# Reading a nanobody interface on a GyrI-like protein

The surface covered by this nanobody combines a helix with exposed nonpolar side chains, neighboring strands, and loops rich in polar and charged groups. It belongs to the target, a GyrI-like domain-containing protein from the Terrabacteria group. All structures here are computed models, and the binding outcomes drawn from them are predictions, not measurements.

Target sequence: MKAEFQISDPVRVHLKDTPVMFMRASADSSEAIQQAWARFEAAVGLKGRRFFGSFDNSSREYRVCTELKEADDPRSLGCEAGTLPGGAYLRARLQGEPPAVYDQIPAAVGELLKRSVSDESRPTIEFYRSRNVIDVLLPIS

Starting nanobody sequence: DVQLVESGGGLVQPGGSLRLSCAASESISGIGILAWYRQGPGEQRELVAVIIYADSTYYADSVKGRFTISRDNAKNMVYLLMSNLRPEDTAVYYCNRGNRAPWGQGTQVTVSS

This is the structural model for those sequences.
Amino acid sequence: MKAEFQISDPVRVHLKDTPVMFMRASADSSEAIQQAWARFEAAVGLKGRRFFGSFDNSSREYRVCTELKEADDPRSLGCEAGTLPGGAYLRARLQGEPPAVYDQIPAAVGELLKRSVSDESRPTIEFYRSRNVIDVLLPIS
Amino acid sequence: DVQLVESGGGLVQPGGSLRLSCAASESISGIGILAWYRQGPGEQRELVAVIIYADSTYYADSVKGRFTISRDNAKNMVYLLMSNLRPEDTAVYYCNRGNRAPWGQGTQVTVSS
């Protein structure tokens, strides 16, 4: 299917620090990232959760994240606790059908880069808002 | 700070191919965004191709299906393989970490008969 996705015009947004639990991909590869998602989802469960992917140039790693809930015990689930940093981001909202929509994440990054320079001290974030909606967030100064 | 140096440009006939190279001054392993841009005569610099984490790629409509971005982390190299070149592809090509100054000197590609 072609042209079956939409990418919104980038919008400047301000995020709060978000407490998360996370696992890290073993390598920066499609296979390793897919394996990290599978392991993470099995460990934390899908119900009642929203998920984030993050890529941090400082640590040079991809992380799979979910917002930390009061009842969560990250260590018992094989997860680490951390924070998705707040601050200014440029957001592109990607809408489309999975799995094809995932292939459009780099297009969303392209749209963001046309308008701004990334703040490499914070991660680029993929916020999986729903089955068909991904917010791609580029950190900016 | 990673320095990026472009090379591999030249004069080519329409329909021809070239491979541009971008040499990094230090490891590019784990750099999450690398891109090629170009600037034609009298034009604004435009994004041509992006490679992000997991080697996922994006191409401008004008080059889609003809250009391929790739990277070789072992050699600290980013490449742009250009095929079926057209006169409108004539430009200085730049490698960059995502619209960030300073820009390199670029490498000139000229498509002419």

Residues are numbered sequentially along each chain, without an antibody numbering scheme. Every mutation is in the binder, and each mutant is made from and compared with the best design so far.

## CDR2 along the target helix, and the CDR3 edge

What happens when Y58->F removes a hydroxyl from CDR2?

Prediction: Binding is essentially unchanged in the model, and Y58 stays. Both rings lie against target P106 and A107, and phenylalanine also reaches target G110. The hydroxyl seems to contribute little in the starting design.

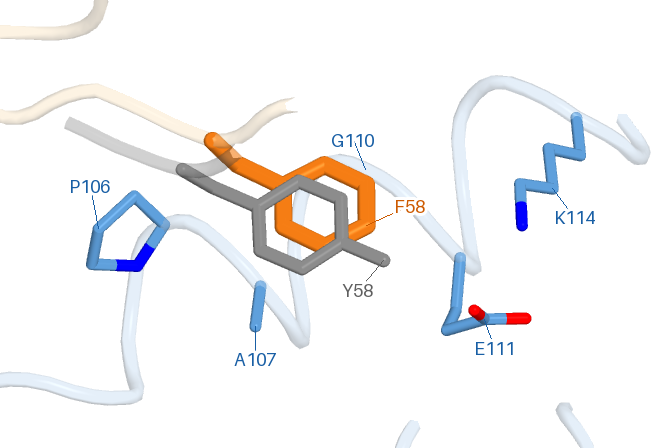
Y58->F, with the old side chain in gray, the new one in orange, and target residues including P106, A107 and G110 in blue. Each close-up shows one of several predicted models, with close polar atoms joined by dashes; the discussion ignores those that don't recur across predictions.

How does I52->R, which puts a charge into CDR2, fare?

Prediction: This mutant is a poorer predicted binder and is set aside. Isoleucine rests on target I105, P106 and V109. Arginine gains a salt bridge to target E126 but gives up I105, suggesting that the bridge does not repay placing a charge on a nonpolar patch.

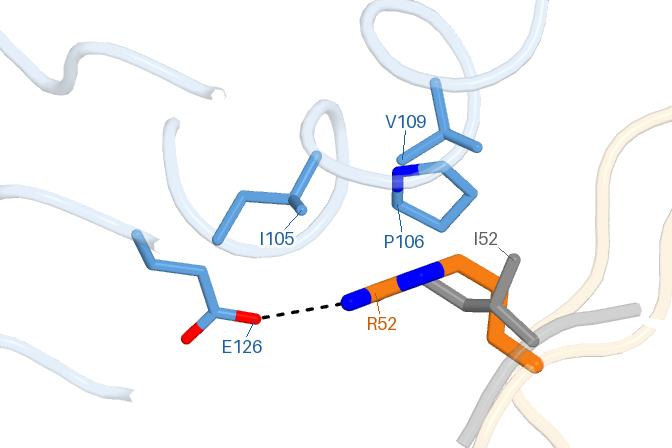
I52->R beside target I105, P106, V109 and E126.

What follows from S56->T/R97->H, in CDR2 and CDR3?

Prediction: Predicted binding is reduced, so neither mutation is kept. Threonine touches target P106 as serine does, while histidine loses the salt bridge from binder R97 to target E120. That loss is a plausible cause, though the pair does not isolate it.

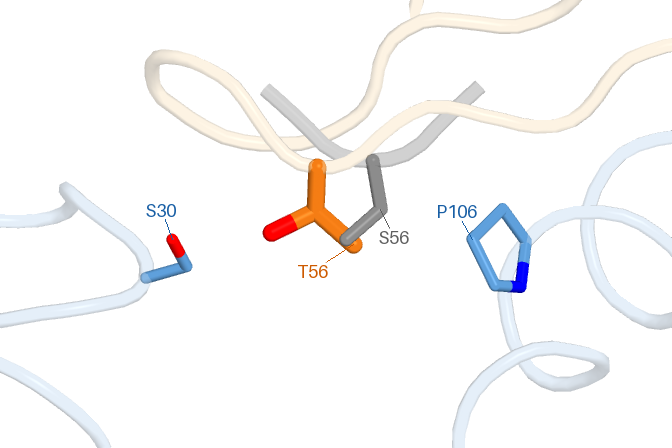
S56->T with target S30 and P106.

What does the longer, charged side chain of S56->R do?

Prediction: Predicted binding is improved, and this becomes the best design so far. Arginine preserves the contact with target P106 and forms a salt bridge to target E126, which binder Y53 lets go of. Position 56 appears well placed to supply a countercharge to this strand residue.

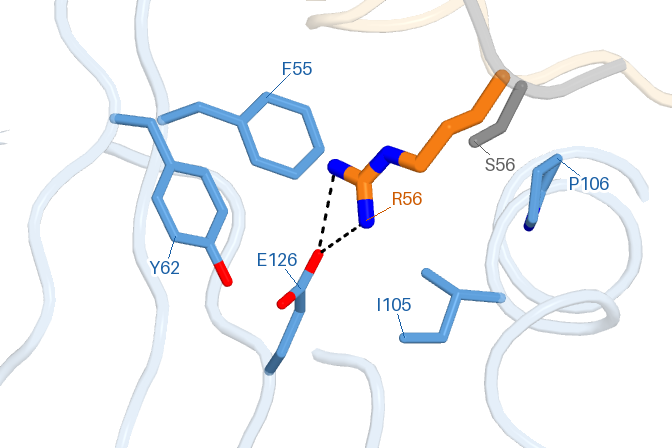
S56->R among target F55, Y62, I105, P106 and E126.

With R56 in place, what is the effect of Y53->G/A101->P?

Prediction: The pair is predicted to be tolerated, but brings no clear gain and is not kept. Binder Y53 lies against target D28, I33, F55, E61 and Y62, whereas glycine only grazes D28 and F55. In CDR3, proline brushes target V117, where alanine has no lasting contact. New contacts from binder G32 and A54 to target N57 and D28 may offset the missing ring.

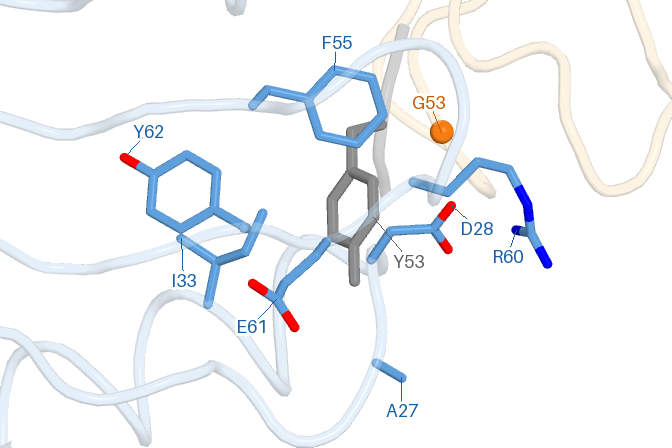
Y53->G with target D28, I33, F55, E61 and Y62.

## The CDRs between helix, strands and loops

How does the interface respond to I31->L/Y58->L?

Prediction: The mutant is far inferior by the score and is dropped. In CDR1, the packing of I31 against target N57 and R60 fades to a light touch. Binder L58 holds target P106 and A107, but lacks the contact with G110 and the hydrogen bond to K114 that tyrosine now makes. Either leucine could be responsible.

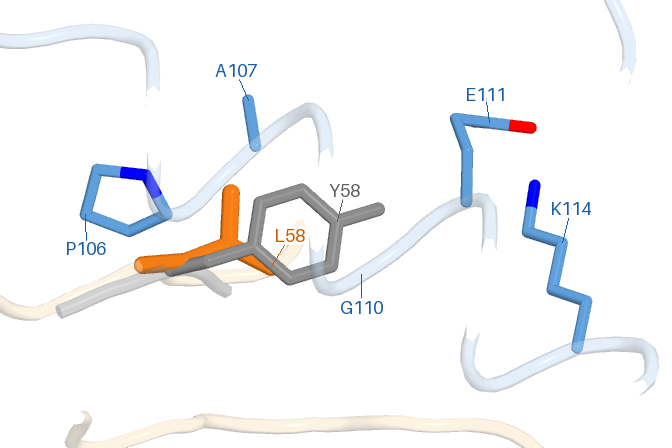
Y58->L beside target P106, A107, G110 and K114.

What about the polar substitutions V50->T/G98->N?

Prediction: Predicted binding is greatly reduced, and both are discarded. Binder V50 sits against target L113, while threonine only skims target P106. In CDR3, asparagine replaces glycine's faint contacts with packing on target S118 and a hydrogen bond to target E120. Lost nonpolar contact, lost backbone freedom, or both may outweigh these additions.

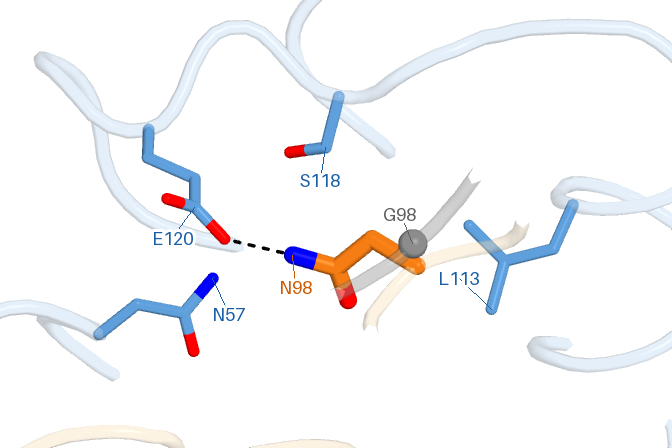
G98->N with target N57, L113, S118 and E120.

What comes of exchanging a ring for a charge with Y53->R?

Prediction: The exchange is predicted to be severely damaging, so Y53 remains. Arginine retains tyrosine's contacts except target E61 and adds a salt bridge to target E126, but CDR1 loses contacts with target R60 and D28. Binder R56 already pairs with E126 in the best design so far, so another positive charge may crowd the site.

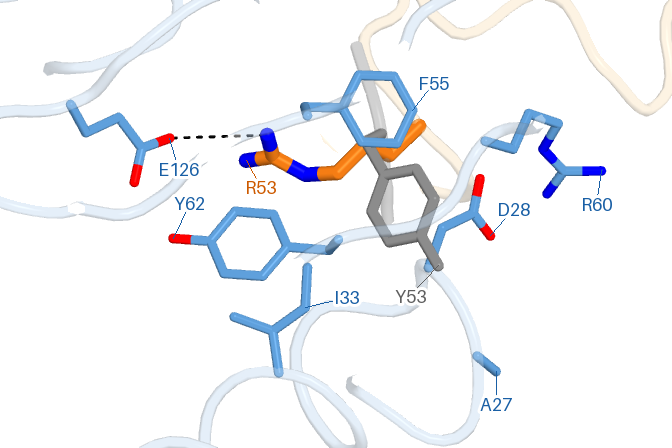
Y53->R among target D28, I33, F55, Y62 and E126.

What happens when G32->I adds a side chain to CDR1?

Prediction: The result is a much poorer predicted binder, and G32 stays. Isoleucine meets target D28 and F55, but glycine's backbone hydrogen bond to target N57 disappears, as does the bond from binder S29 to target R60. The branched side chain probably disturbs the loop's shape.

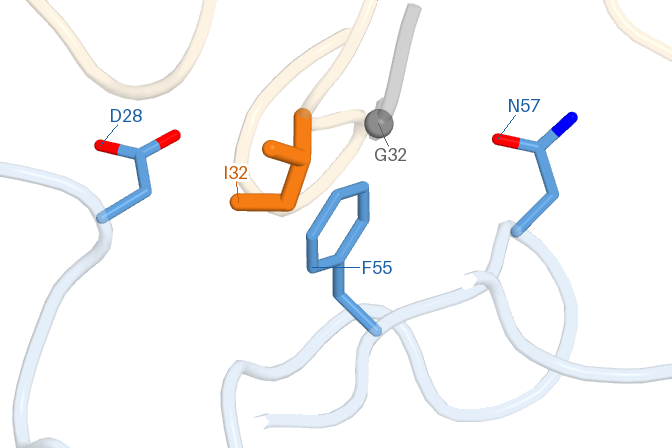
G32->I with target D28, F55 and N57.

How does trimming CDR2 with I52->A/A54->G turn out?

Prediction: Predicted binding is sharply reduced, and the pair is rejected. Alanine loses the contacts that I52 now makes with target F55, P106 and V109. Binder G54 keeps the backbone bond to target D28 and trades packing on target S29 for a backbone bond to S30. The vacated nonpolar patch is the likelier cause, though neither mutation is tested alone.

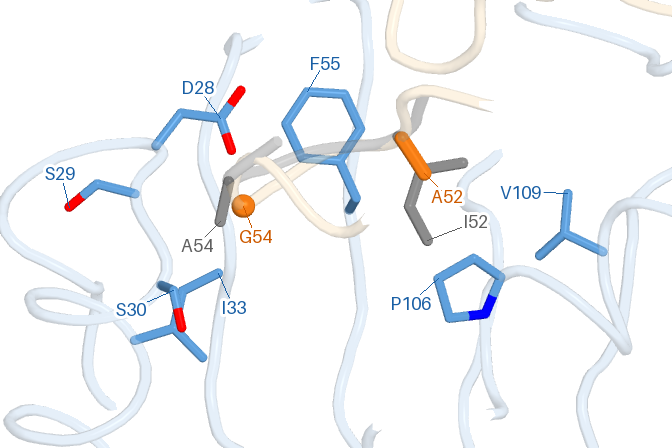
I52->A/A54->G with target D28, S29, S30, F55, P106 and V109.

## CDR1 facing target V109 and L113

What does a larger side chain do in I33->Y?

Prediction: It is predicted to be highly damaging and is not adopted. Binder I33 contacts target V109, and tyrosine adds target L113, L138 and a hydrogen bond to T124. These gains do not explain the result, although lost CDR1 contacts with target R60 and D28 suggest that the ring displaces its loop.

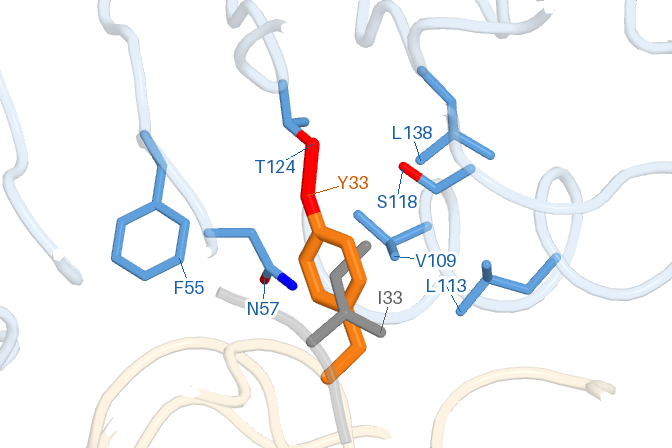
I33->Y among target V109, L113, T124 and L138.

And what does removing that side chain do in I33->G?

Prediction: This mutant is also far inferior by the score and is left behind. Glycine loses target V109, scarcely reaches target L113, and the nanobody shifts on the target. Some nonpolar bulk here may be needed to seat the binder.

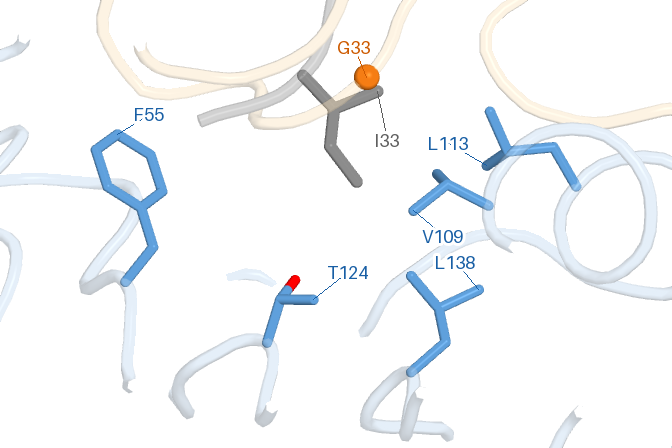
I33->G with target F55, V109, L113, T124 and L138.

Where does I33->L/N99->S, spanning CDR1 and CDR3, lead?

Prediction: The pair is predicted to be advantageous and joins R56 in the best design so far. Leucine leans on target L113 instead of V109. Binder N99 bonds to the backbone of target L113 and S116, whereas serine packs against and hydrogen bonds to target E120. Binder G98 gains a backbone bond to target S118 as binder R100 loses its own. Both loops may fit better, but the credit cannot be divided.

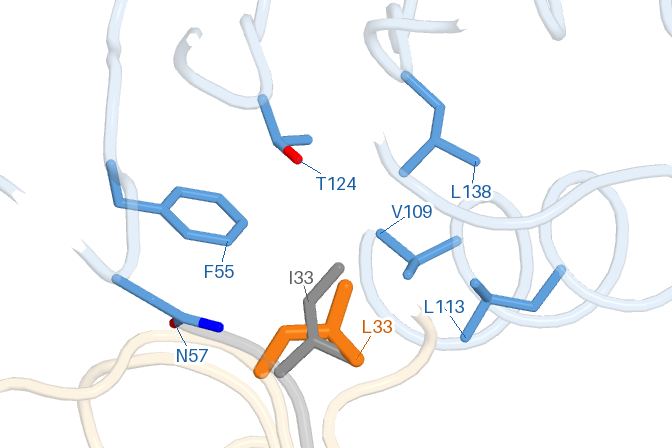
I33->L among target F55, V109, L113 and L138.

## Around target E126 and E120

What is the effect of a nonpolar replacement, R56->I?

Prediction: Predicted binding is strongly reduced, so R56 is retained. Isoleucine touches target S30, abandoning target P106 and the salt bridge to E126. The nanobody repositions, bringing its framework Y37 against target G110 and K114. This supports a role for R56 as an anchor.

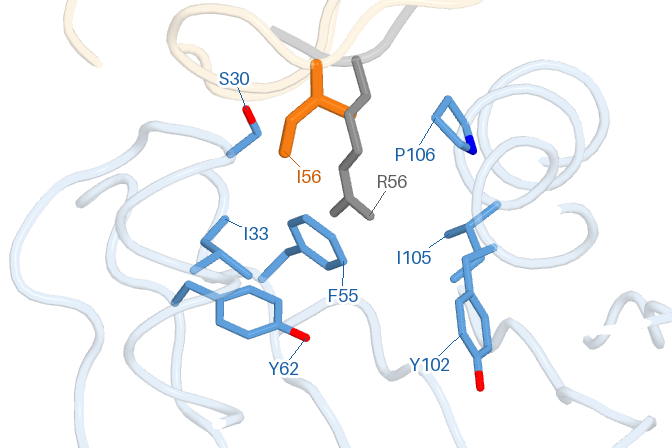
R56->I with target S30, F55, Y62 and P106.

How does CDR3 respond to G98->L?

Prediction: The mutant is a far poorer predicted binder, and G98 stays. Leucine keeps the backbone bond to target S118 and packs against S118 and E120, but binder S99 loses its hold on E120 and binder D1 comes close to that like charge. As with asparagine, a side chain here may interfere with how the loop settles.

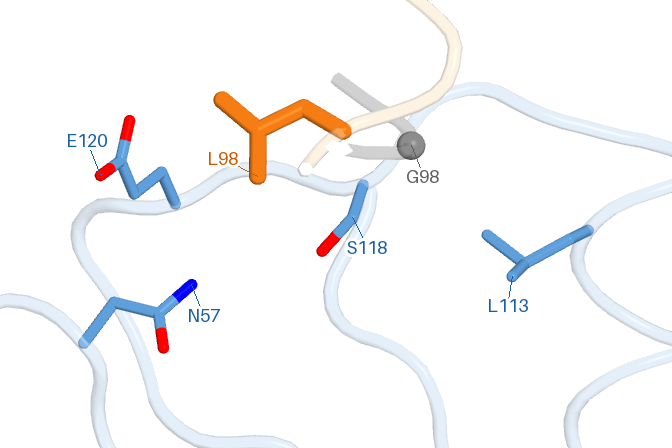
G98->L beside target N57, L113, S118 and E120.

## The interface as a whole

The best design overall carries I33->L/S56->R/N99->S. It is a far better predicted binder than the start, and its interface is modeled with confidence.

Final nanobody sequence: DVQLVESGGGLVQPGGSLRLSCAASESISGIGLLAWYRQGPGEQRELVAVIIYADRTYYADSVKGRFTISRDNAKNMVYLLMSNLRPEDTAVYYCNRGSRAPWGQGTQVTVSS

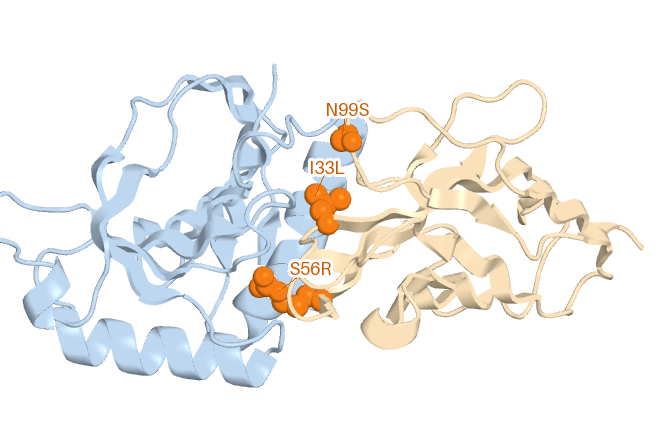
The final complex, with the target in pale blue, the binder in pale orange, and the side chains changed from the start as orange spheres.

The predictions favor nonpolar cover for the target helix: binder I52 against target P106, V109 and nearby F55, binder V50 and a medium aliphatic residue at 33 near target L113, and an aromatic ring at binder 58. They also favor partners for the target's acids, with binder R56 at target E126, and binder R97 and S99 at target E120. The support for V50, R97 and S99 comes only from paired mutations.

Glycine is preferred at binder 32 and 98, where the backbone bonds to target N57 and S118. The changes to avoid are bulk at those glycines, tyrosine or glycine at binder 33, isoleucine at 56, and arginine at 52 or 53, even though either arginine can reach target E126.